The target is trehalose-6-phosphate synthase from Pseudomonadota, or possibly one domain of it.

Target sequence: MKIFRYSDVGLVTPLRDGMNLVAKEYVAAQDPANPGVLVLSQFAGAANELTSALIVNPYDRDEVAAALDRALTMSLAERISRHAEMLDVIVKTILTTGRSASLAT

Starting minibinder sequence: MVTRKKARDLLINLNMKHIQRVAFGLKIEERPPSLKVIIHIIYDPEEVSDEDVEEIKRETREESLKIFGKPARVYVDDDGIIVVEID

Folding the sequences together gives this model.
């Protein structure tokens, strides 16, 4: 989604598969030279893949608040590093799945 | 005054009300001497009805009034995303 490219923080707590795609779409939409920060529920399936997100218990108000504070103050260098790691995971997953999906379609 | 702390507080309160139903994008634009806060609320239309959307919009305005002393501008854009703006 184009709107994610301009978001400083993405907060994704839903557990559904479609909303797991939202977490990956957020990461993929970022400018790699100035990326935003993903705050992701520890209960989301994508949390096991996107381990460089700020992982939170979404039911813990104080933990979510601290993660948002960190996301809003994180250095550019750390944001770039975290984003690059997550994007690498997503790209590798797409290439593996995309090759299988291309053969099926 | 619109501050980063208040923006964070609004997002937290909306998340706690709608946990597991929506995702959020937060953008803070520097508008010296103040800020503009933009929140995008993303939902699955198969799980969130038009009535639910209107409830989310109303609750967001109410929370914004509590946190900022004024209601946010809340609307649905051409892509079906709920947009929340306050400056």

All structures and binding effects described here are computed rather than measured, and the predictions may be mistaken.

The first variant, containing I to G at position 19, is predicted to bind the target more tightly than the starting design. In this binder loop, isoleucine rests against target P58 and Y59. Glycine gives up those contacts, and binder M16 also leaves Y59, but the loop backbone now hydrogen-bonds to target T13. The flexibility of glycine probably lets the main chain approach in a way that a branched residue hinders. The substitution is carried forward.

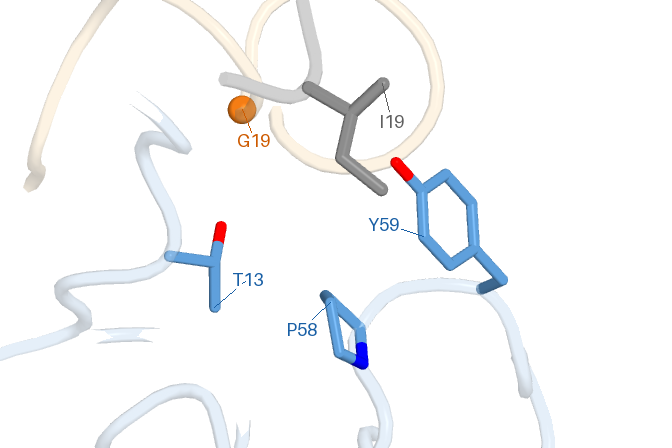
I to G at binder position 19, with the old residue in gray, the new one in orange and target T13, P58 and Y59 in blue. Each close-up shows one of several predicted models, with close polar atoms joined by dashes; the text follows the consensus of the predictions, so the two can differ.

Grafting I to L at position 28 onto the best design so far leaves its predicted grip unchanged. Both residues in this first binder strand contact target L72 and make a backbone hydrogen bond to target D8, so the branching of the side chain appears to matter little. I28 stays.

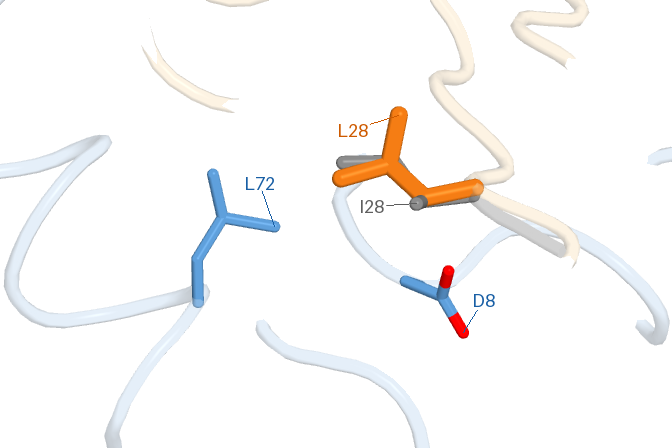
I to L at position 28, beside target D8 and L72.

It would seem that Q to S at position 20, with I to E at position 42, leaves predicted affinity where it was. Serine keeps the loop against target L15 but lacks the backbone hydrogen bond to it. In the second strand, E42 still meets target F4, although its charge lies near that of target E25. Binder E47 loses its salt bridge to target R16. The contacts do not explain why these changes cost so little, and neither substitution is kept.

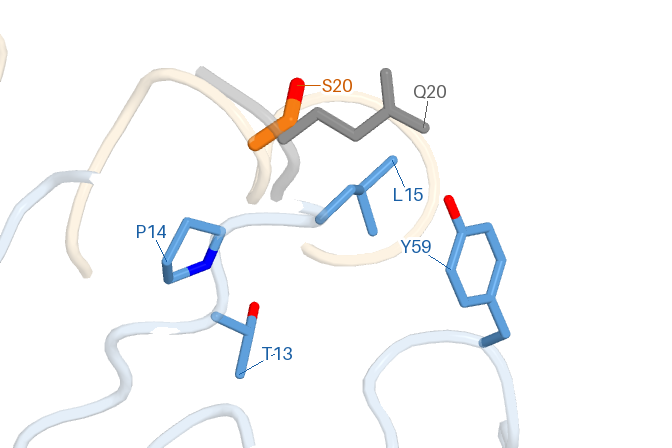
Q to S at position 20, with target T13, P14, L15 and Y59.

For Q to I at position 20 together with L to A at position 26, the computed call is worse. I20 only grazes the target and has no backbone bond to its L15. A26 preserves strand pairing with target D8 and V9 but loses leucine's nonpolar contacts with V9 and L72, while binder L11 parts from target L11. Either substitution could be responsible, and both are dropped.

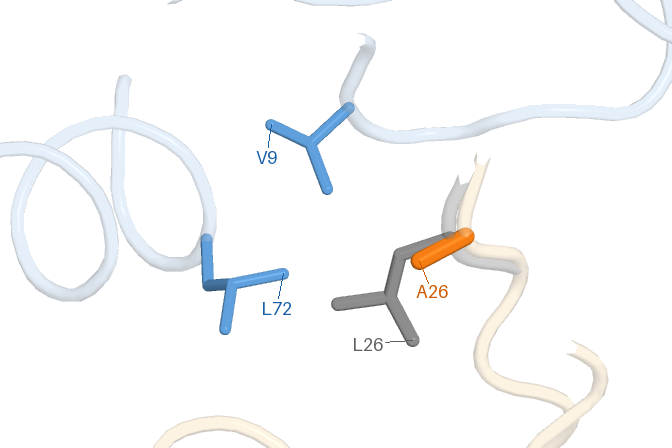
L to A at position 26, with target V9 and L72.

G to I at position 19, combined with E to D at position 47, is flagged in the prediction as probably looser than the best design so far. Isoleucine again trades the backbone bond to target T13 for contacts with P58 and Y59. The shorter aspartate, in another binder loop, scarcely reaches target R16 and forms no salt bridge. Reversing the first substitution may suffice to explain the decline, so the cost of D47 is uncertain. G19 and E47 remain.

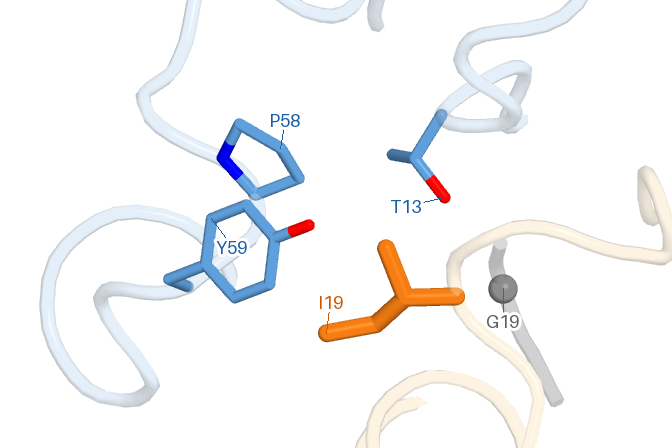
G to I at position 19, with target T13, P58 and Y59.

The sequence containing K to E at position 27 is predicted to bind about as tightly as the best design so far. Reversing the charge on this strand residue removes its salt bridge with target D8, while contact with target Y6 persists. The ion pair therefore seems to contribute little, as is common where water competes for the charges. K27 is retained.

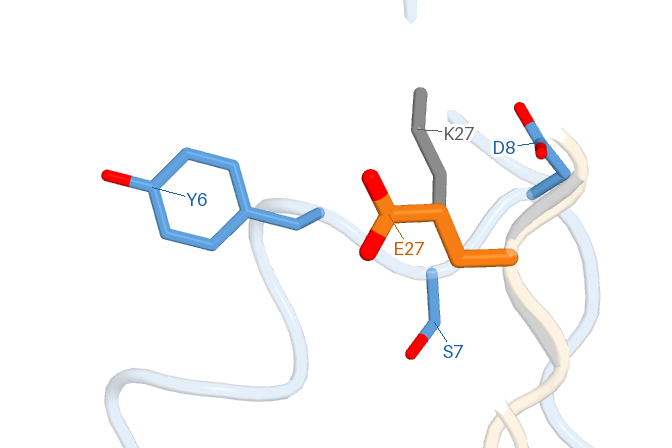
K to E at position 27, alongside target Y6, S7 and D8.

Adding Q to R at position 20 and F to W at position 24 makes no clear difference to the modelled grip. Arginine lies against target L15 without the backbone bond that glutamine makes. Tryptophan, in the first strand, preserves both the main-chain pairing and the side-chain contact with target L11. Binder A23 loses touch with target V12, and the salt bridge from binder E47 to target R16 opens. Neither substitution is adopted.

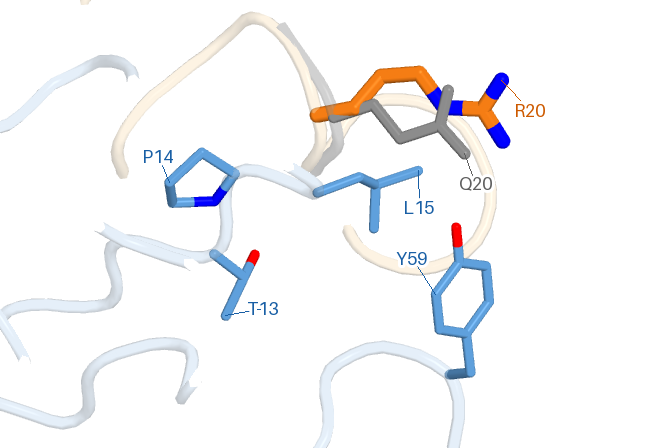
Q to R at position 20, with target T13, P14, L15 and Y59.

N to S at position 13 appears to leave computed affinity much as it was. Asparagine reaches from the first binder helix to hydrogen-bond with target R61, whereas the shorter serine only brushes it. That bond is apparently dispensable, but serine offers no gain and N13 stays.

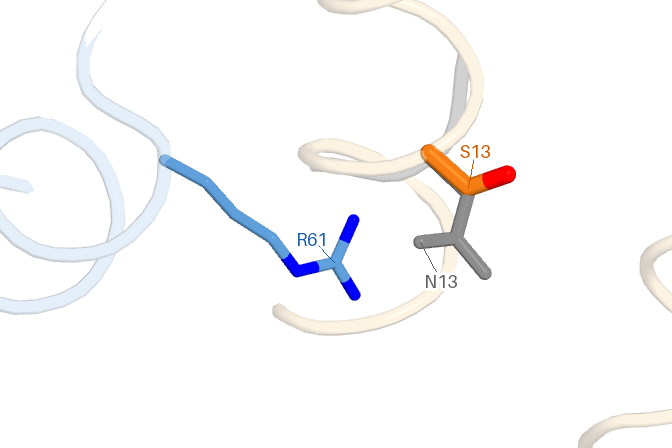
N to S at position 13, near target R61.

For A to I at position 23 with I to Y at position 81, the predicted verdict is no difference. Alanine in the first strand contacts target V12, and isoleucine extends this to target F4 and V22. In the fourth strand, tyrosine meets target M1 and I3 just as I81 does. Binder E29 and H40 also gain contacts with target Y6. A broader interface is thus not necessarily a more favorable one, and the pair is set aside.

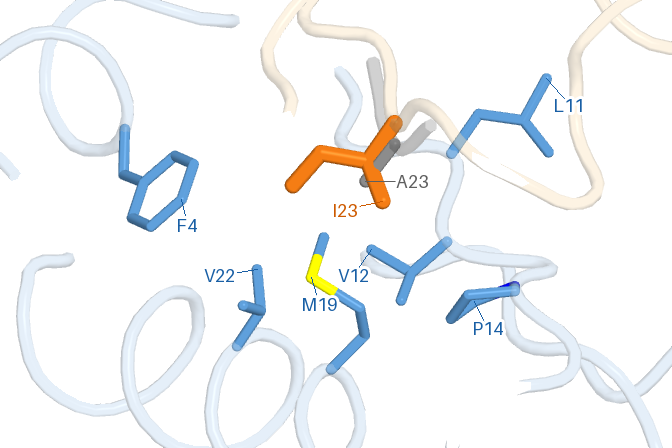
A to I at position 23, among target F4, L11, V12, P14, M19 and V22.

N to Y at position 13 plus R to K at position 21 is modelled as probably indistinguishable from the best design so far. Tyrosine loses the hydrogen bond to target R61 and finds no stable replacement, consistent with the tolerance of serine here. Lysine, like arginine, keeps a positive charge in the loop and only skims target P14 and M19. Neither is carried forward.

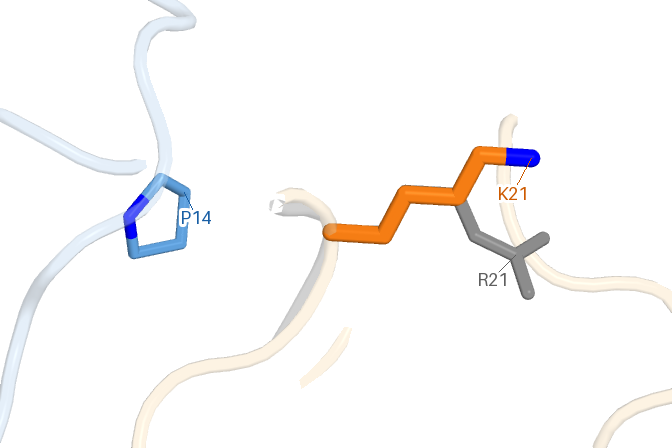
R to K at position 21, near target P14.

The variant containing Q to P at position 20 and A to G at position 23 is predicted to bind more loosely. Proline still touches target L15, but the backbone bond to it disappears, as do the bond from binder G19 to target T13 and the salt bridge from binder E47 to target R16. Glycine removes the methyl group that meets target V12. Proline may constrain the loop and glycine may slacken the strand, but their effects cannot be separated. Both are rejected.

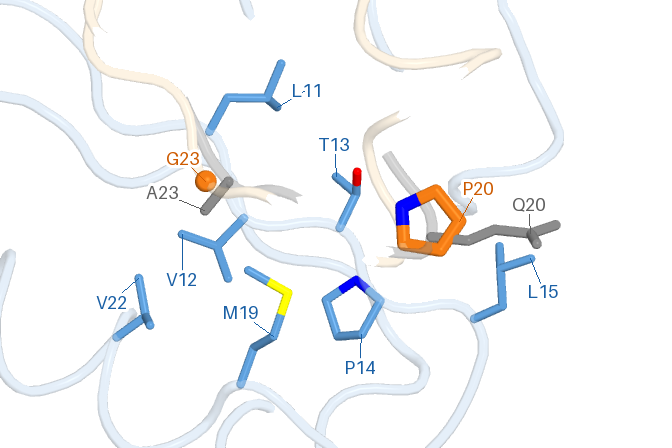
Q to P at position 20 and A to G at position 23, with target L11, V12, T13, P14, L15, M19 and V22.

Grafting K to I at position 27 onto the best design so far leaves its expected hold on the target unchanged. Isoleucine lies along target Y6 and S7 and cannot form the salt bridge with D8, while neighboring binder L26 slips off target L72. As with glutamate, the result suggests that a positive charge is optional here. The substitution is not kept.

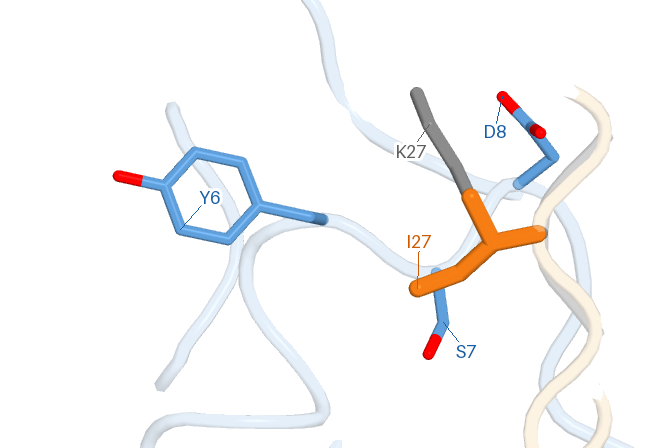
K to I at position 27, with target Y6, S7 and D8.

It would seem that I to K at position 28 has little effect on predicted affinity. The backbone bond to target D8 survives, as does the contact with target L72, plausibly because the methylene groups of lysine can stand in for an aliphatic side chain. Binder A23 loses its contact with target V12 without evident penalty. I28 remains.

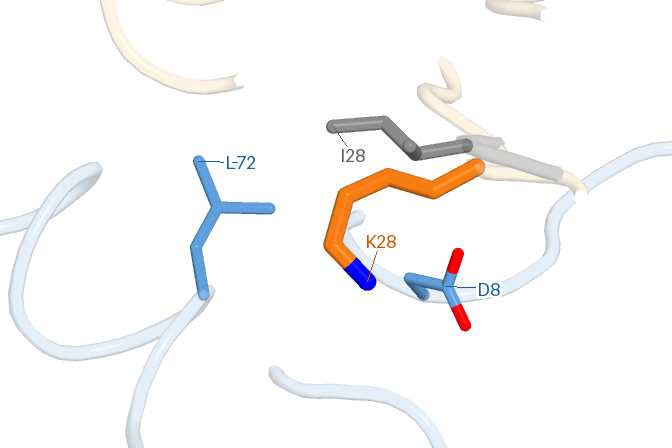
I to K at position 28, with target D8 and L72.

For K to I at position 27 paired with D to P at position 77, the computed call is no difference. I27 again contacts target Y6 and S7 and forgoes the salt bridge with D8. Position 77, in the third binder strand, has no lasting contact with the target as either residue. The outcome matches that of I27 alone, suggesting that proline is tolerated at this site off the interface. Neither is retained.

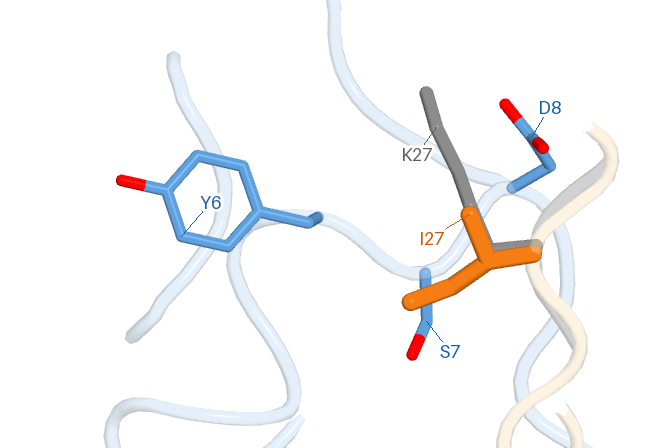
K to I at position 27 in the paired variant, with target Y6, S7 and D8.

L to F at position 11 is flagged in the prediction as probably looser than the best design so far. From the first binder helix, both side chains contact target L11 and L68, so the partners alone do not explain the decline. The larger, rigid ring may fit between these target leucines less comfortably than an aliphatic group. The binder keeps its leucine.

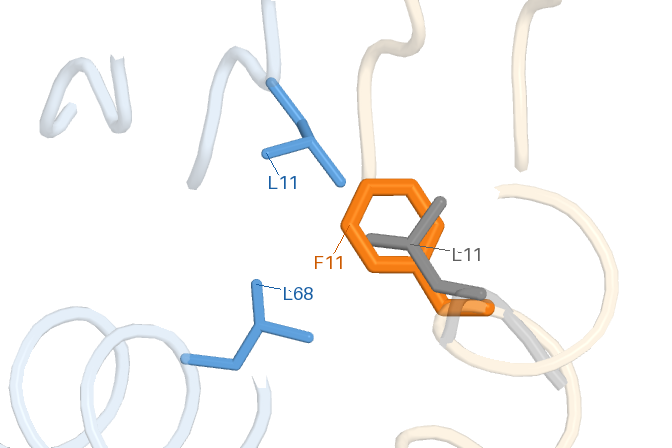
L to F at binder position 11, with target L11 and L68.

The sequence containing A to P at position 23 is predicted to bind far more loosely. Proline reaches target M19 and V22 as well as V12, and binder R4 gains a hydrogen bond to the backbone of target L72. However, binder F24 no longer rests on target L11, and binder E47 loses its salt bridge to target R16. Because the bulkier isoleucine is tolerated in an earlier variant, size is an unlikely cause. More probably proline, with its restricted backbone and missing amide hydrogen, distorts the start of the pairing strand. A23 stays.

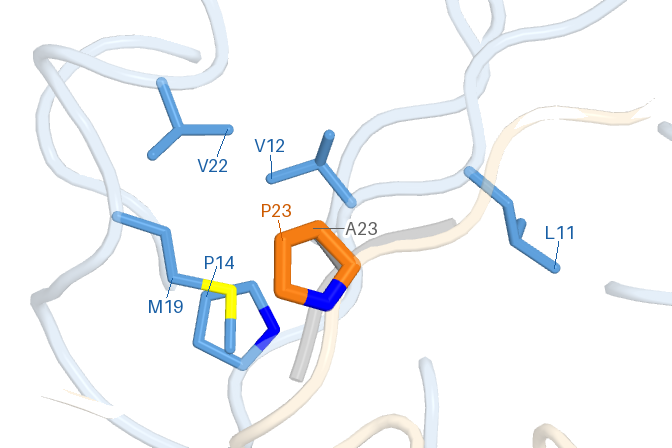
A to P at position 23, among target L11, V12, P14, M19 and V22.

Introducing V to F at position 22 leaves the modelled grip about the same. Valine in this binder loop makes only glancing contact with target P14 and M19, and phenylalanine merely brushes P14. The extra hydrophobic surface seems to find little to cover, and the substitution is not adopted.

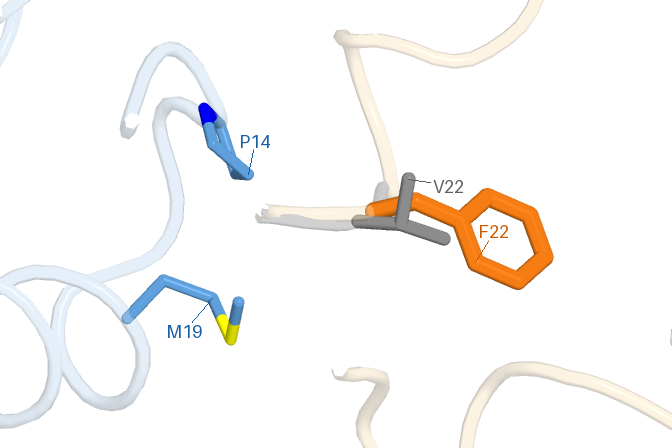
V to F at binder position 22, near target P14 and M19.

It would seem that I to V at position 12, together with G to I at position 25, leaves predicted affinity higher. On the binder helix, valine keeps target R61 and A65 and exchanges L68 for V64. In the strand, glycine hardly engages target S7 and V9, whereas isoleucine nestles against target F4 and Y26. Binder L26 loses target L72, binder K27 its salt bridge to target D8, and binder I81 its contact with target M1. A strand-favoring hydrophobic residue against aromatic rings is a plausible source of the gain, but neither substitution is tested alone. Both are carried forward.

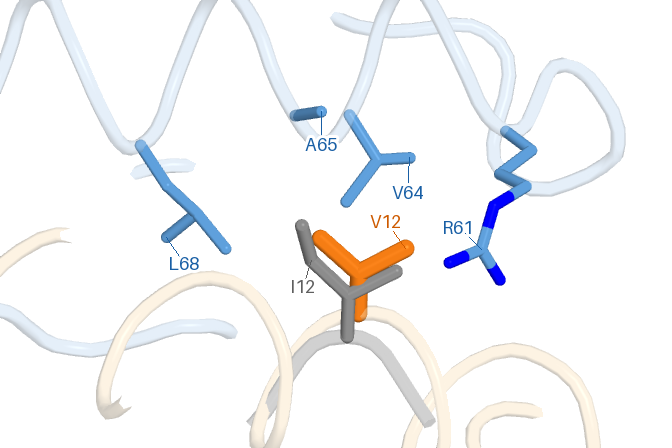
I to V at position 12, with target R61, V64, A65 and L68.

F to W at position 24 is modelled as probably indistinguishable from this new best design so far. Both aromatic residues lie against target L11 and pair with its backbone, and binder L26 regains contact with target L72. As in the earlier variant with tryptophan, the larger ring is accommodated without apparent benefit. F24 is retained.

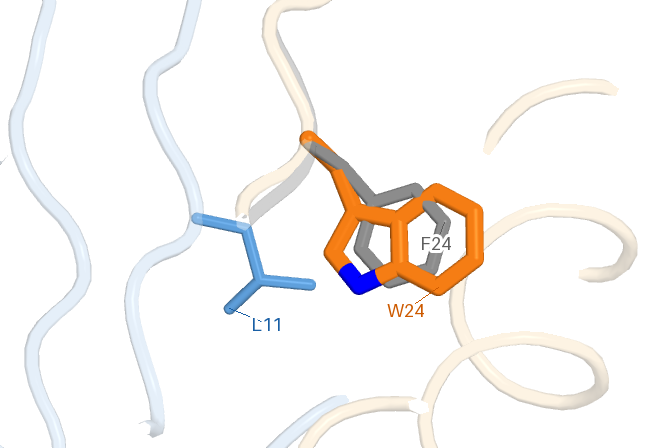
F to W at position 24, beside target L11.

The best design overall carries I to V at position 12, I to G at position 19 and G to I at position 25. It is predicted to bind far better than the starting design, and its interface is modelled with confidence.

Final sequence: MVTRKKARDLLVNLNMKHGQRVAFILKIEERPPSLKVIIHIIYDPEEVSDEDVEEIKRETREESLKIFGKPARVYVDDDGIIVVEID

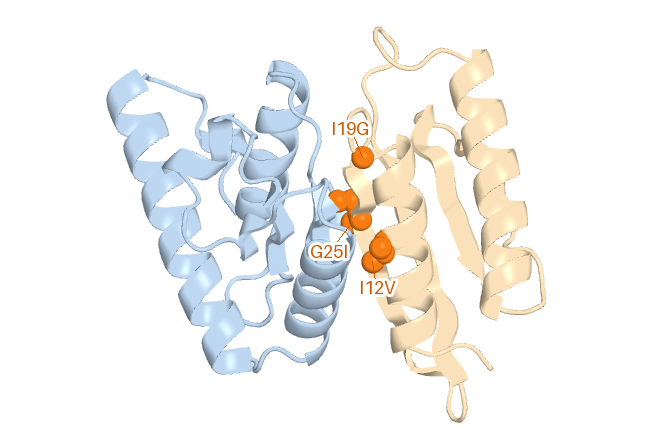
The final complex, with the target in pale blue, the binder in pale orange and the side chains that differ from the start as orange spheres.

The predictions favor a binder strand whose backbone, at positions 24, 26 and 28, hydrogen-bonds to target D8, V9 and L11. The preferred strand has an aromatic residue at 24 against target L11, isoleucine at 25 against target F4 and Y26, and leucine at 26 against target V9. Beside it, the binder helix presents leucine at 11 and valine at 12 to the target helix spanning R61 to L68. The evidence for positions 12, 25 and 26 comes only from paired substitutions. In the connecting loop, glycine at 19 is favored, with its backbone bonded to target T13. Binder R8 and E47 form salt bridges with target D69 and R16, although neither is tested in isolation.

Binder positions 13, 22, 27 and 28 tolerate the replacements tried, and added bulk at 22 or 24 brings no predicted gain. The predictions argue most strongly against proline at 23, and also against phenylalanine at 11 and isoleucine at 19. They likewise disfavor isoleucine at 20 with alanine at 26, and proline at 20 with glycine at 23, combinations that lose both loop hydrogen bonding and nonpolar contact along the strand.